How does an antibody grip a surface crowded with negative charge? The site here, on NADH dehydrogenase [ubiquinone] 1 beta subcomplex subunit 7, combines a loop with helical stretches and mixes glutamates with a few hydrophobic and basic residues. Charged groups are costly to pull out of water, so a binder must either find partners for them or leave them wet.

The target sequence: MAHHGEKPEQSLEDMEAELSQPREMLISEEEMDAERLPIGYRDYCAHLLVPLNRCRQECFYLPWKCTHERHVYEGCQYEEYKRRKKWMLIEKEKLKRAQEKQA

The starting antibody Fv: VH: EVQLVESGGGLVQPGGSLRLSCAASGYTIRDYAINWVRQAPGKGLEWVGRIVPKYEYIQYSGKFKGRFTISADTSKNTAYLQMNSLRAEDTAVYYCARGWMYRPRLIDVWGQGTLVTVSS VL: DIQMTQSPSSLSASVGDRVTITCRSSQSLLSKKGNNYLEWYQQKPGKAPKLLIYKASNLQSGVPSRFSGSGSGTDFTLTISSLQPEDFATYYCFQTLITPWTFGQGTKVEIK

Backbone model:
């Protein structure tokens, strides 16, 4: 049967539409330059790295300090990781569909 | 639909404290930014600061030097502006206004404002 | 801090006139990615401000097409192509490139 066992494409399309919405970083490149953030840290969580770095400097980089700022930054990074995983799932499904059409 | 309603304004003595509330309806504040903007009578607009509740990311104008604290309670869908050591020049209408989290710097929905009068 | 200077401070014009308001920033608002982080707001007496223009030239949804924004870098212009009676208001420019975010002093438009 041509359609049995296939998930509705709307759930894939809905997820891709959500992930494709435009977004800009909360911190400008000019603000990141002023804070001297390394290029490898200039992502959608960079706005949270600034207060973490400031807290660490103020607290002499003691490992038990700045727990709040660190957890907030790590939480953002986890959400970005989940976002990347969703994109990976979409890409795998598109490849699967393209391979089925060649067969 | 999307609405912001400020409350908590009123008459307060110099040196006093006041907490303003910004109750949101029609959307979830966790996923957006909330700005505070004030306007003294007959004067222009002045940005006070903002919070992004999802990340507890807060920025302030330096003019207020620790006298004002912005916070949010996502379970009540409400943002707050705590004002301490109030002075006569803090007399103003205080607005809260929604900004987009990942389309930043766009303030698209404003509350009606609440008046704070600081006088002896 | 970025200073925002508007001119004129006030103006009077007739219905149908073309009105131009300028805003100058103390430093460039043009990002390296080509966006000007400059917004225009309209405020009528006793009301909250209303967003008209974002990123210097983009018309906000629901704003009449007679409003337009132009300019780049440090010099920006809000234009009302044919002034209407409901355009009596004060207009503010606002920069969001670098915190603290700052408003211009405002331009009051009076309709004769």
């Amino acid at each position: 049967m041509a359609h049995h066992g296939e998930k509705p494409e709307q759930s894939l399309e809905d997820m891709e539409a959500e992930l494709s919405q435009p977004r800009e970083m909360l911190i400008s490149e000019e603000e990141m330059d002023a804070e001297r953030l390394p290029i490898g840290y200039r992502d959608y969580c960079a706005h949270l790295l600034v207060p973490l770095n400031r807290c660490r400097q103020e607290c002499f980089y003691l490992p038990w300090k700045c727990t709040h700022e660190r957890h907030v930054y790590e939480g953002c990074q986890y959400e970005e990781y989940k976002r990347r995983k969703k994109w990976m799932l979409i890409e795998k499904e598109k490849l699967k569909r393209a391979q089925e059409k060649q067969a | 639909e999307v609405q912001l309603v400020e409350s908590g304004g009123g008459l307060v003595q110099p040196g006093g404290s006041l907490r303003l509330s910004c109750a949101a309806s029609g959307y979830t504040i966790r996923d957006y930014a909330i700005n505070w903007v004030r306007q003294a009578p007959g004067k222009g607009l002045e940005w006070v600061g903002r919070i992004v509740p999802k990340y507890e990311y807060i920025q302030y104008s330096g003019k207020f030097k620790g006298r004002f604290t912005i916070s949010a309670d996502t379970s009540k869908n409400t943002a707050y502006l705590q004002m301490n050591s109030l002075r006569a020049e803090d007399t103003a209408v205080y607005y809260c206004a929604r900004g987009w989290m990942y389309r930043p710097r766009l303030i698209d929905v404003w509350g009606q404002g609440t008046l704070v009068t600081v006088s002896s | 801090d970025i200073q925002m200077t508007q001119s004129p401070s006030s103006l009077s014009a007739s219905v149908g006139d073309r009105v131009t308001i300028t805003c100058r920033s103390s430093q460039s608002l043009l990002s390296k990615k080509g966006n000007n982080y400059l917004e225009w707001y309209q405020q009528k007496p006793g009301k909250a401000p209303k967003l008209l223009i974002y990123k210097a030239s983009n018309l906000q949804s629901g704003v009449p097409s007679r409003f337009s924004g132009s300019g780049s870098g440090t010099d920006f212009t809000l234009t009302i192509s044919s002034l209407q009676p409901e355009d009596f208001a004060t207009y503010y420019c606002f920069q969001t490139l670098i915190t603290p975010w700052t408003f211009g002093q405002g331009t009051k438009v009076e309709i004769k």

HC and LC mark the antibody's heavy and light chains, numbered sequentially along each, and residues without a prefix belong to the target. Every structure and binding outcome here is computed, with nothing measured in a lab. Each variant is built on the running best and compared with it.

HC M101F puts an aromatic ring in CDR-H3. The starting antibody has no reliable placement on the target, so the methionine has no known partners. The variant ranks worse. Its placement is also uncertain, leaving no contacts to explain the drop.

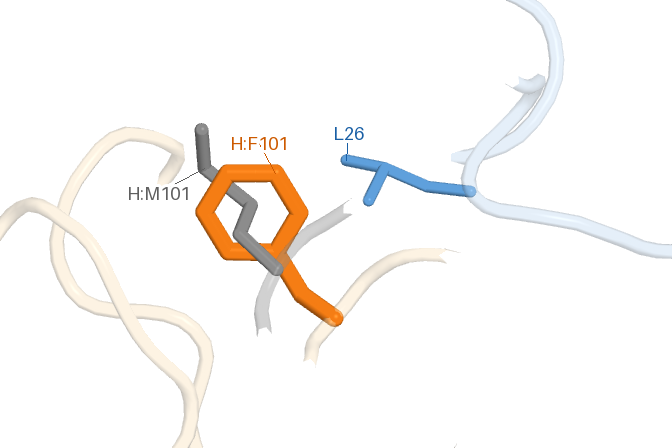
HC M101F near L26, with the old binder overlaid on the new pose, the old side chain gray, the new one orange and target residues blue. Dashes in these pictures mark polar contacts in a single prediction; the description keeps to bonds found in a majority of the models.

LC L97E swaps a CDR-L3 leucine, likewise without assignable contacts, for an acid. The ranking is about the same. The pose remains unsettled, so this says little about the position, and the leucine stays.

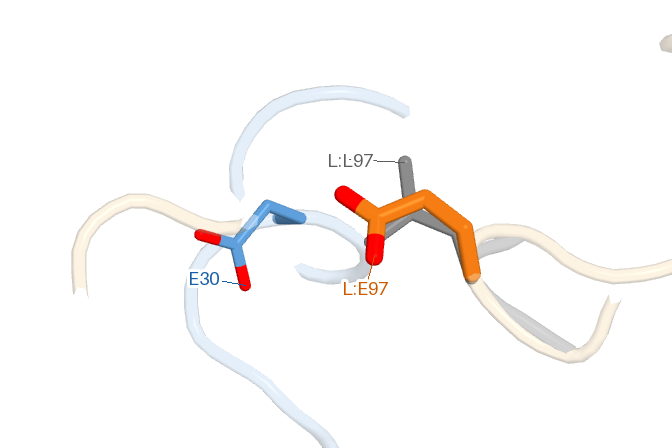
LC L97E near E30, with the old binder overlaid on the new pose.

HC Y57W enlarges an aromatic residue in CDR-H2 whose partners are also unknown. Predicted affinity rises, and this becomes the running best. The antibody now has a well-defined pose, with the tryptophan against L26 and H47. Its broad indole probably spans the target's loop and helix better than tyrosine can.

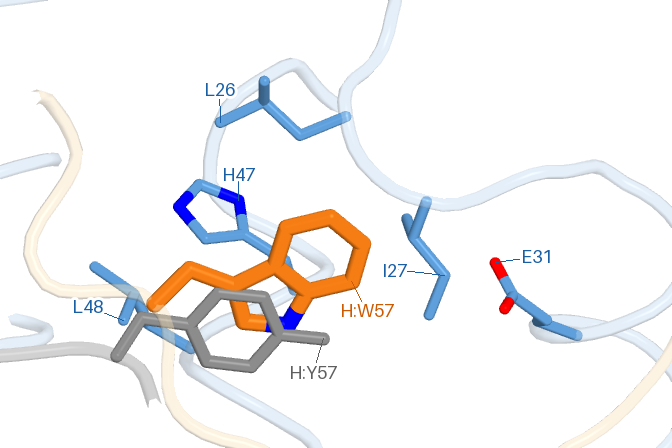
HC Y57W with L26, I27, E31, H47 and L48.

LC S31K lengthens a CDR-L1 serine that grazes E30 and gives it a positive charge. Predicted binding is far weaker. The model can no longer place the antibody reliably. Lysine beside glutamate looks attractive on paper, but there may be room here only for a small side chain.

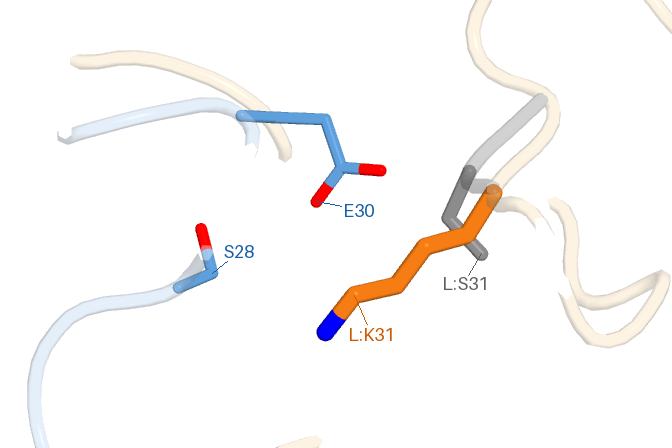
LC S31K beside S28 and E30.

HC Y55T + LC S31F shrinks a CDR-H2 tyrosine that rests on L26 and enlarges the serine next to E30. The pair ranks far worse, without a dependable pose. Lost cover over L26 and crowding near E30 are both plausible causes, and this variant cannot separate them.

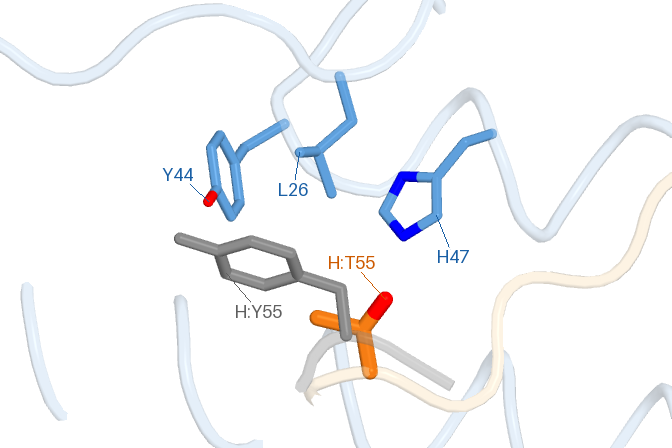
HC Y55T with L26, Y44 and H47, overlaid on the earlier pose.

HC R103T replaces a CDR-H3 arginine that hydrogen-bonds to S28. Predicted affinity falls sharply, and the pose becomes uncertain. Threonine can form hydrogen bonds too, but it probably lacks the reach, and it offers no positive charge to the acidic helix that follows S28.

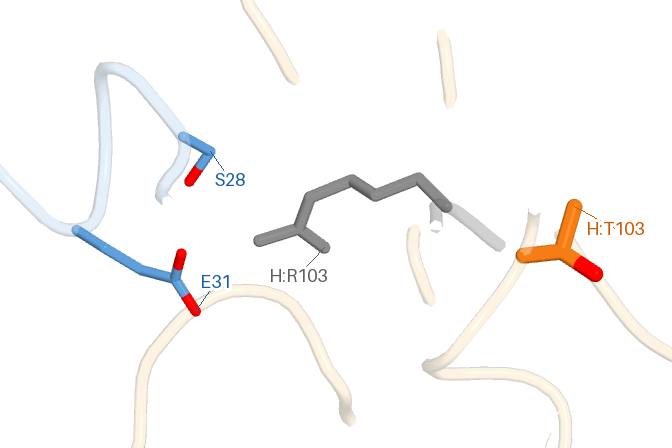
HC R103T with S28 and E31, overlaid on the earlier pose.

HC R105M changes another CDR-H3 arginine, which hydrogen-bonds to the L26 backbone and forms a salt bridge with E31. The variant ranks worse. No trustworthy pose emerges. Methionine is long and flexible, but it has neither charge nor a hydrogen-bond donor, so losing those polar links is the likely cost.

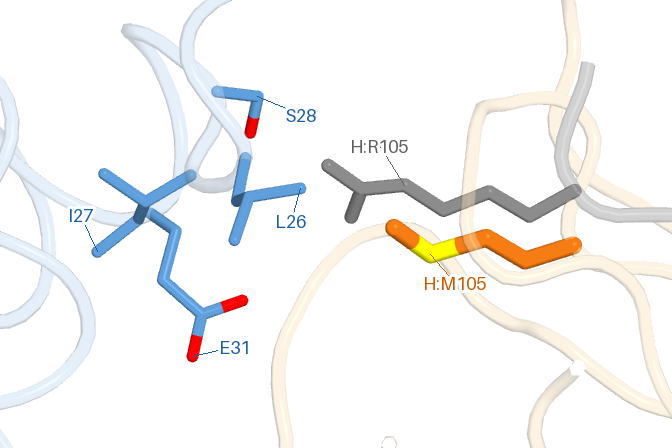
HC R105M with L26, I27, S28 and E31.

LC S31I + LC T99I makes two small polar residues hydrophobic. The serine brushes E30, while the CDR-L3 threonine lightly touches E31 and R54. Predicted binding is weaker, and the placement is again unreliable. Greasy side chains may sit poorly among these charges, though either mutation could be responsible.

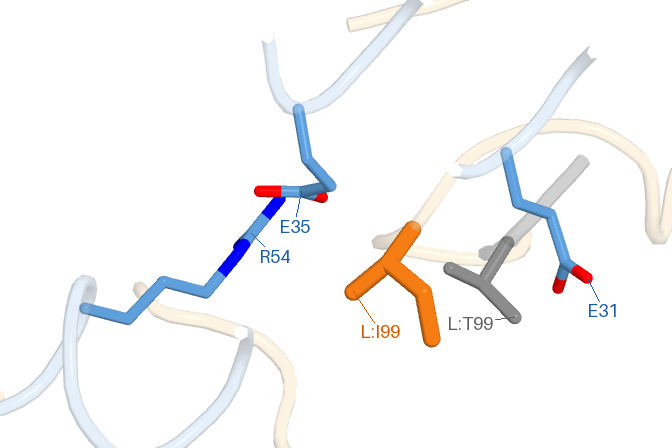
LC T99I with E31, E35 and R54.

HC W57R puts a positive charge in place of the tryptophan lying against L26 and H47. Predicted affinity falls steeply. With no firm pose to inspect, the likely reading is that this patch needs a broad ring, whatever the charge of the surrounding surface.

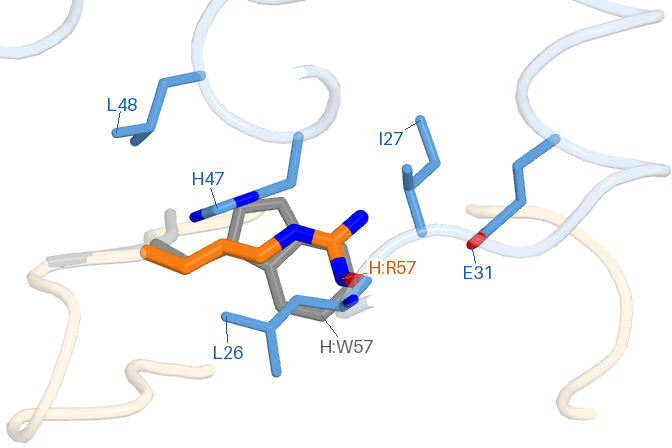
HC W57R with L26, I27, E31, H47 and L48.

HC W57S + LC L97N trims the same tryptophan and replaces the leucine that now leans on E30. This ranks far worse, and the antibody has no settled position. Serine cannot cover L26 and H47 as an indole does, which makes it the stronger suspect, but the asparagine may contribute.

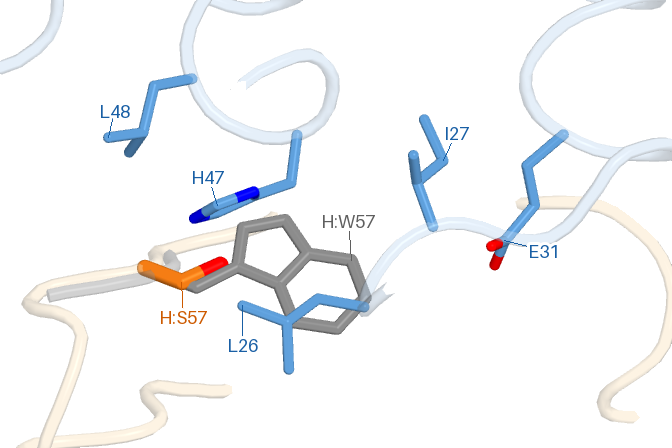
HC W57S with L26, I27, E31, H47 and L48, overlaid on the earlier pose.

HC M101I revisits the CDR-H3 methionine, which makes no consistent contact with the target. Predicted binding is stronger, and the mutation joins HC Y57W in the running best. The isoleucine only grazes L26, which hardly explains the gain. A compact, branched side chain may steady the loop in a way that methionine and the bulkier phenylalanine do not.

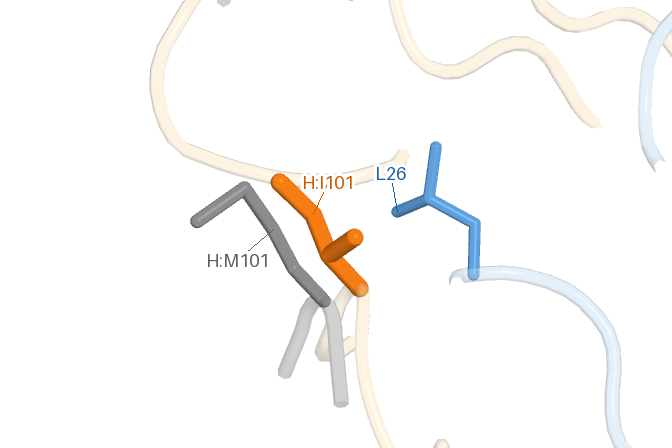
HC M101I beside L26.

HC Y102H + LC T99N alters a CDR-H3 tyrosine that lies against E24 and L26, along with the threonine now skimming E35 and R54. The variant ranks better, so both mutations are carried forward. The histidine keeps E24 but leaves L26, and the asparagine keeps the threonine's light contacts. Elsewhere, framework residue HC Y60 gains a backbone hydrogen bond to R54, while LC I98 loses contact with E31. A small shift in the overall fit may be behind the gain, and neither mutation can claim it alone.

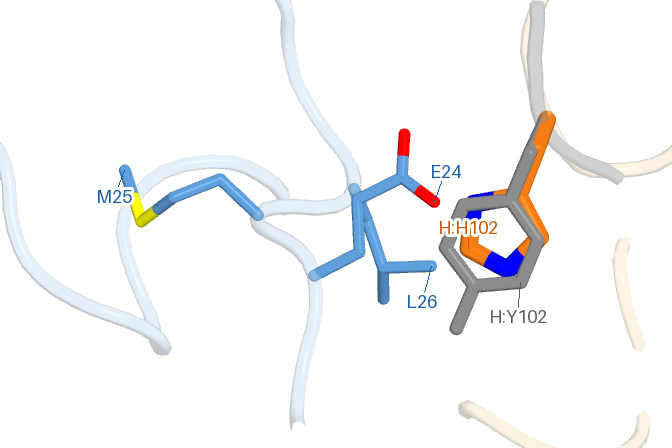
HC Y102H with E24, M25 and L26.

HC W100T removes a large CDR-H3 ring that has no lasting contact with the target. Predicted affinity is essentially unchanged. The threonine makes no steady contact either, suggesting that this position contributes little to the interface. The running best keeps its tryptophan.

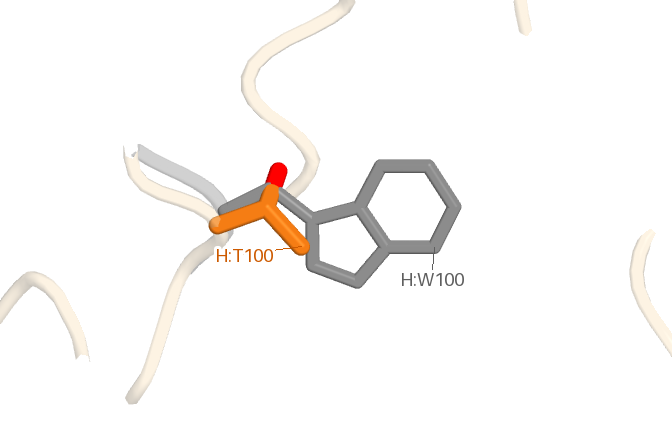
HC W100T, with no target residue close enough to draw.

HC Y55H + LC N35E changes the tyrosine resting on L26 and a CDR-L1 asparagine with no regular target partner. The ranking holds about level, and neither mutation is kept. The histidine still covers L26, and the glutamate stays out of contact. HC H102 also reaches L26, and LC K33 gains a salt bridge with E24, without any net benefit. A smaller ring seems acceptable at HC 55, at least in this pairing.

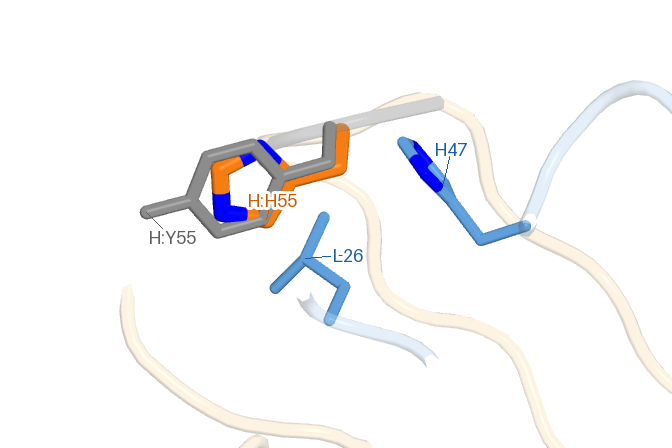
HC Y55H with L26 and H47.

HC R105K + LC N99M exchanges the arginine linking the L26 backbone and E31 for lysine, and replaces the asparagine that brushes E35 and R54. Predicted affinity falls. Lysine preserves both of the arginine's interactions, but methionine has no stable contact, and the HC Y60 bond to R54 disappears. A new salt bridge from HC K65 to E58 and a hydrogen bond from HC H102 to E24 do not make up the difference. The cost could lie near R54 or in lysine's less versatile hydrogen bonding.

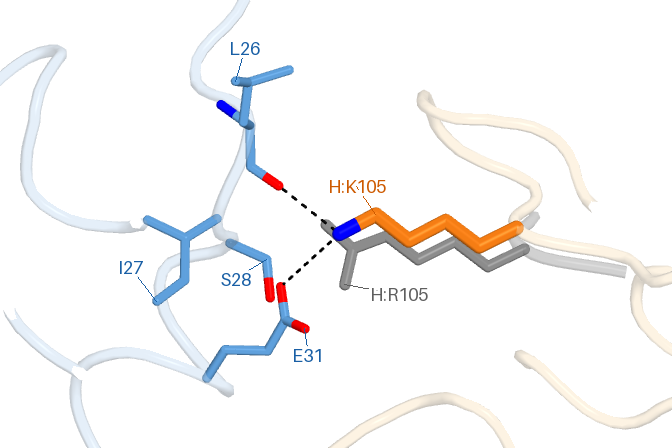
HC R105K with L26, I27, S28 and E31.

HC W57Q + LC K32Y changes two well-connected residues. The tryptophan now contacts L26, H47 and L48 and hydrogen-bonds to the H47 backbone. The CDR-L1 lysine lies along E29, forms salt bridges with E29 and D33, and makes a backbone hydrogen bond to E30. Predicted binding is much weaker, with no credible pose. Removing either the ring or the charge could plausibly do this, so their shares are unknown.

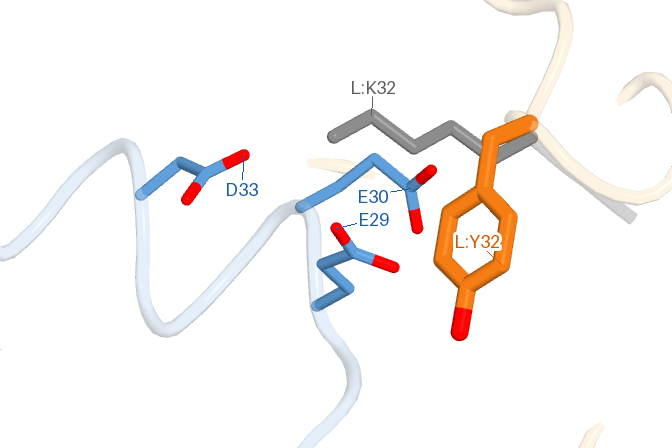
LC K32Y with E29, E30 and D33, overlaid on the earlier pose.

LC L97Y offers a ring where leucine leans on E30. It ranks about the same, and the leucine is retained. Tyrosine makes the same contact, while LC I98 loses E30 and HC Y60 loses its bond to R54. The position appears to tolerate extra bulk, and that R54 bond evidently does not decide the ranking alone.

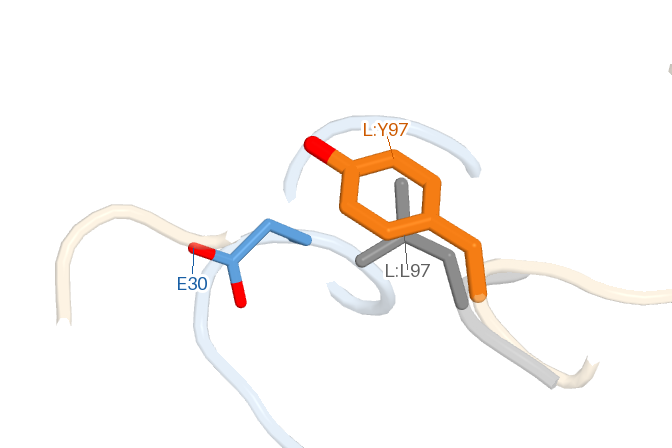
LC L97Y beside E30.

HC R105S shortens the arginine that holds the L26 backbone and E31. Predicted affinity falls a long way. Serine has no steady contact with the target, and other links go too: HC R103 to S28, HC Y60 to R54, and LC I98 to E30. The arginine probably helps position the wider interface as well as making its own bonds.

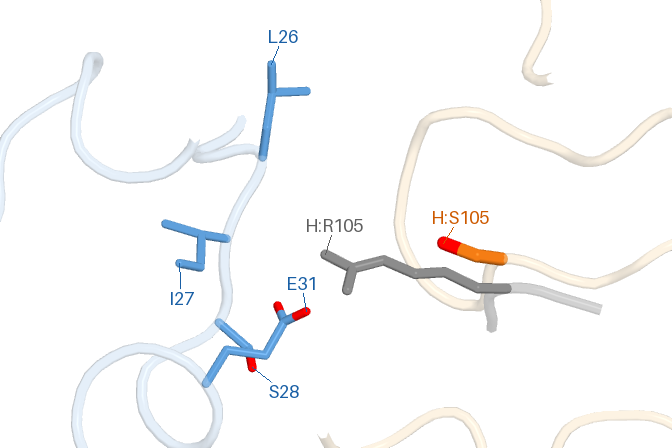
HC R105S with L26, I27, S28 and E31.

The best design overall carries HC Y57W + HC M101I + HC Y102H + LC T99N. It ranks far better than the start, and its interface is predicted with confidence.

Its sequence: VH: EVQLVESGGGLVQPGGSLRLSCAASGYTIRDYAINWVRQAPGKGLEWVGRIVPKYEWIQYSGKFKGRFTISADTSKNTAYLQMNSLRAEDTAVYYCARGWIHRPRLIDVWGQGTLVTVSS VL: DIQMTQSPSSLSASVGDRVTITCRSSQSLLSKKGNNYLEWYQQKPGKAPKLLIYKASNLQSGVPSRFSGSGSGTDFTLTISSLQPEDFATYYCFQTLINPWTFGQGTKVEIK

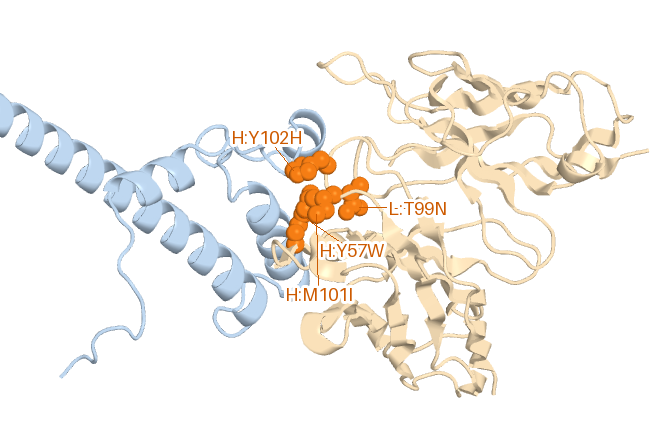
The whole final complex, with the target pale blue, the binder pale orange and side chains that differ from the start shown as orange spheres.

For this target, the predictions favor aromatic cover over the leucines and well-placed positive charges at the acids. Tryptophan at HC 57 spans L26, H47 and L48, and a ring at HC 55 adds cover on L26. Arginines at HC 103 and HC 105 both pair with E31 while hydrogen-bonding to S28 and the L26 backbone, respectively. Lysine at LC 32 meets E29 and D33, although its value is never tested alone.

Around that core, the predictions favor isoleucine at HC 101, and histidine at HC 102 together with asparagine at LC 99. LC L97 and LC I98 rest on E30, HC E56 lies against V72, and the HC Y60 backbone bonds to R54. HC 100 and LC 97 show some freedom to vary.

The changes to avoid are removing the indole at HC 57, neutralizing either interface arginine, enlarging LC S31 and, more tentatively, making LC 99 hydrophobic. Adding positive charge just because the target is acidic is a poor guide, since predicted binding is far weaker with lysine at LC 31 or arginine at HC 57.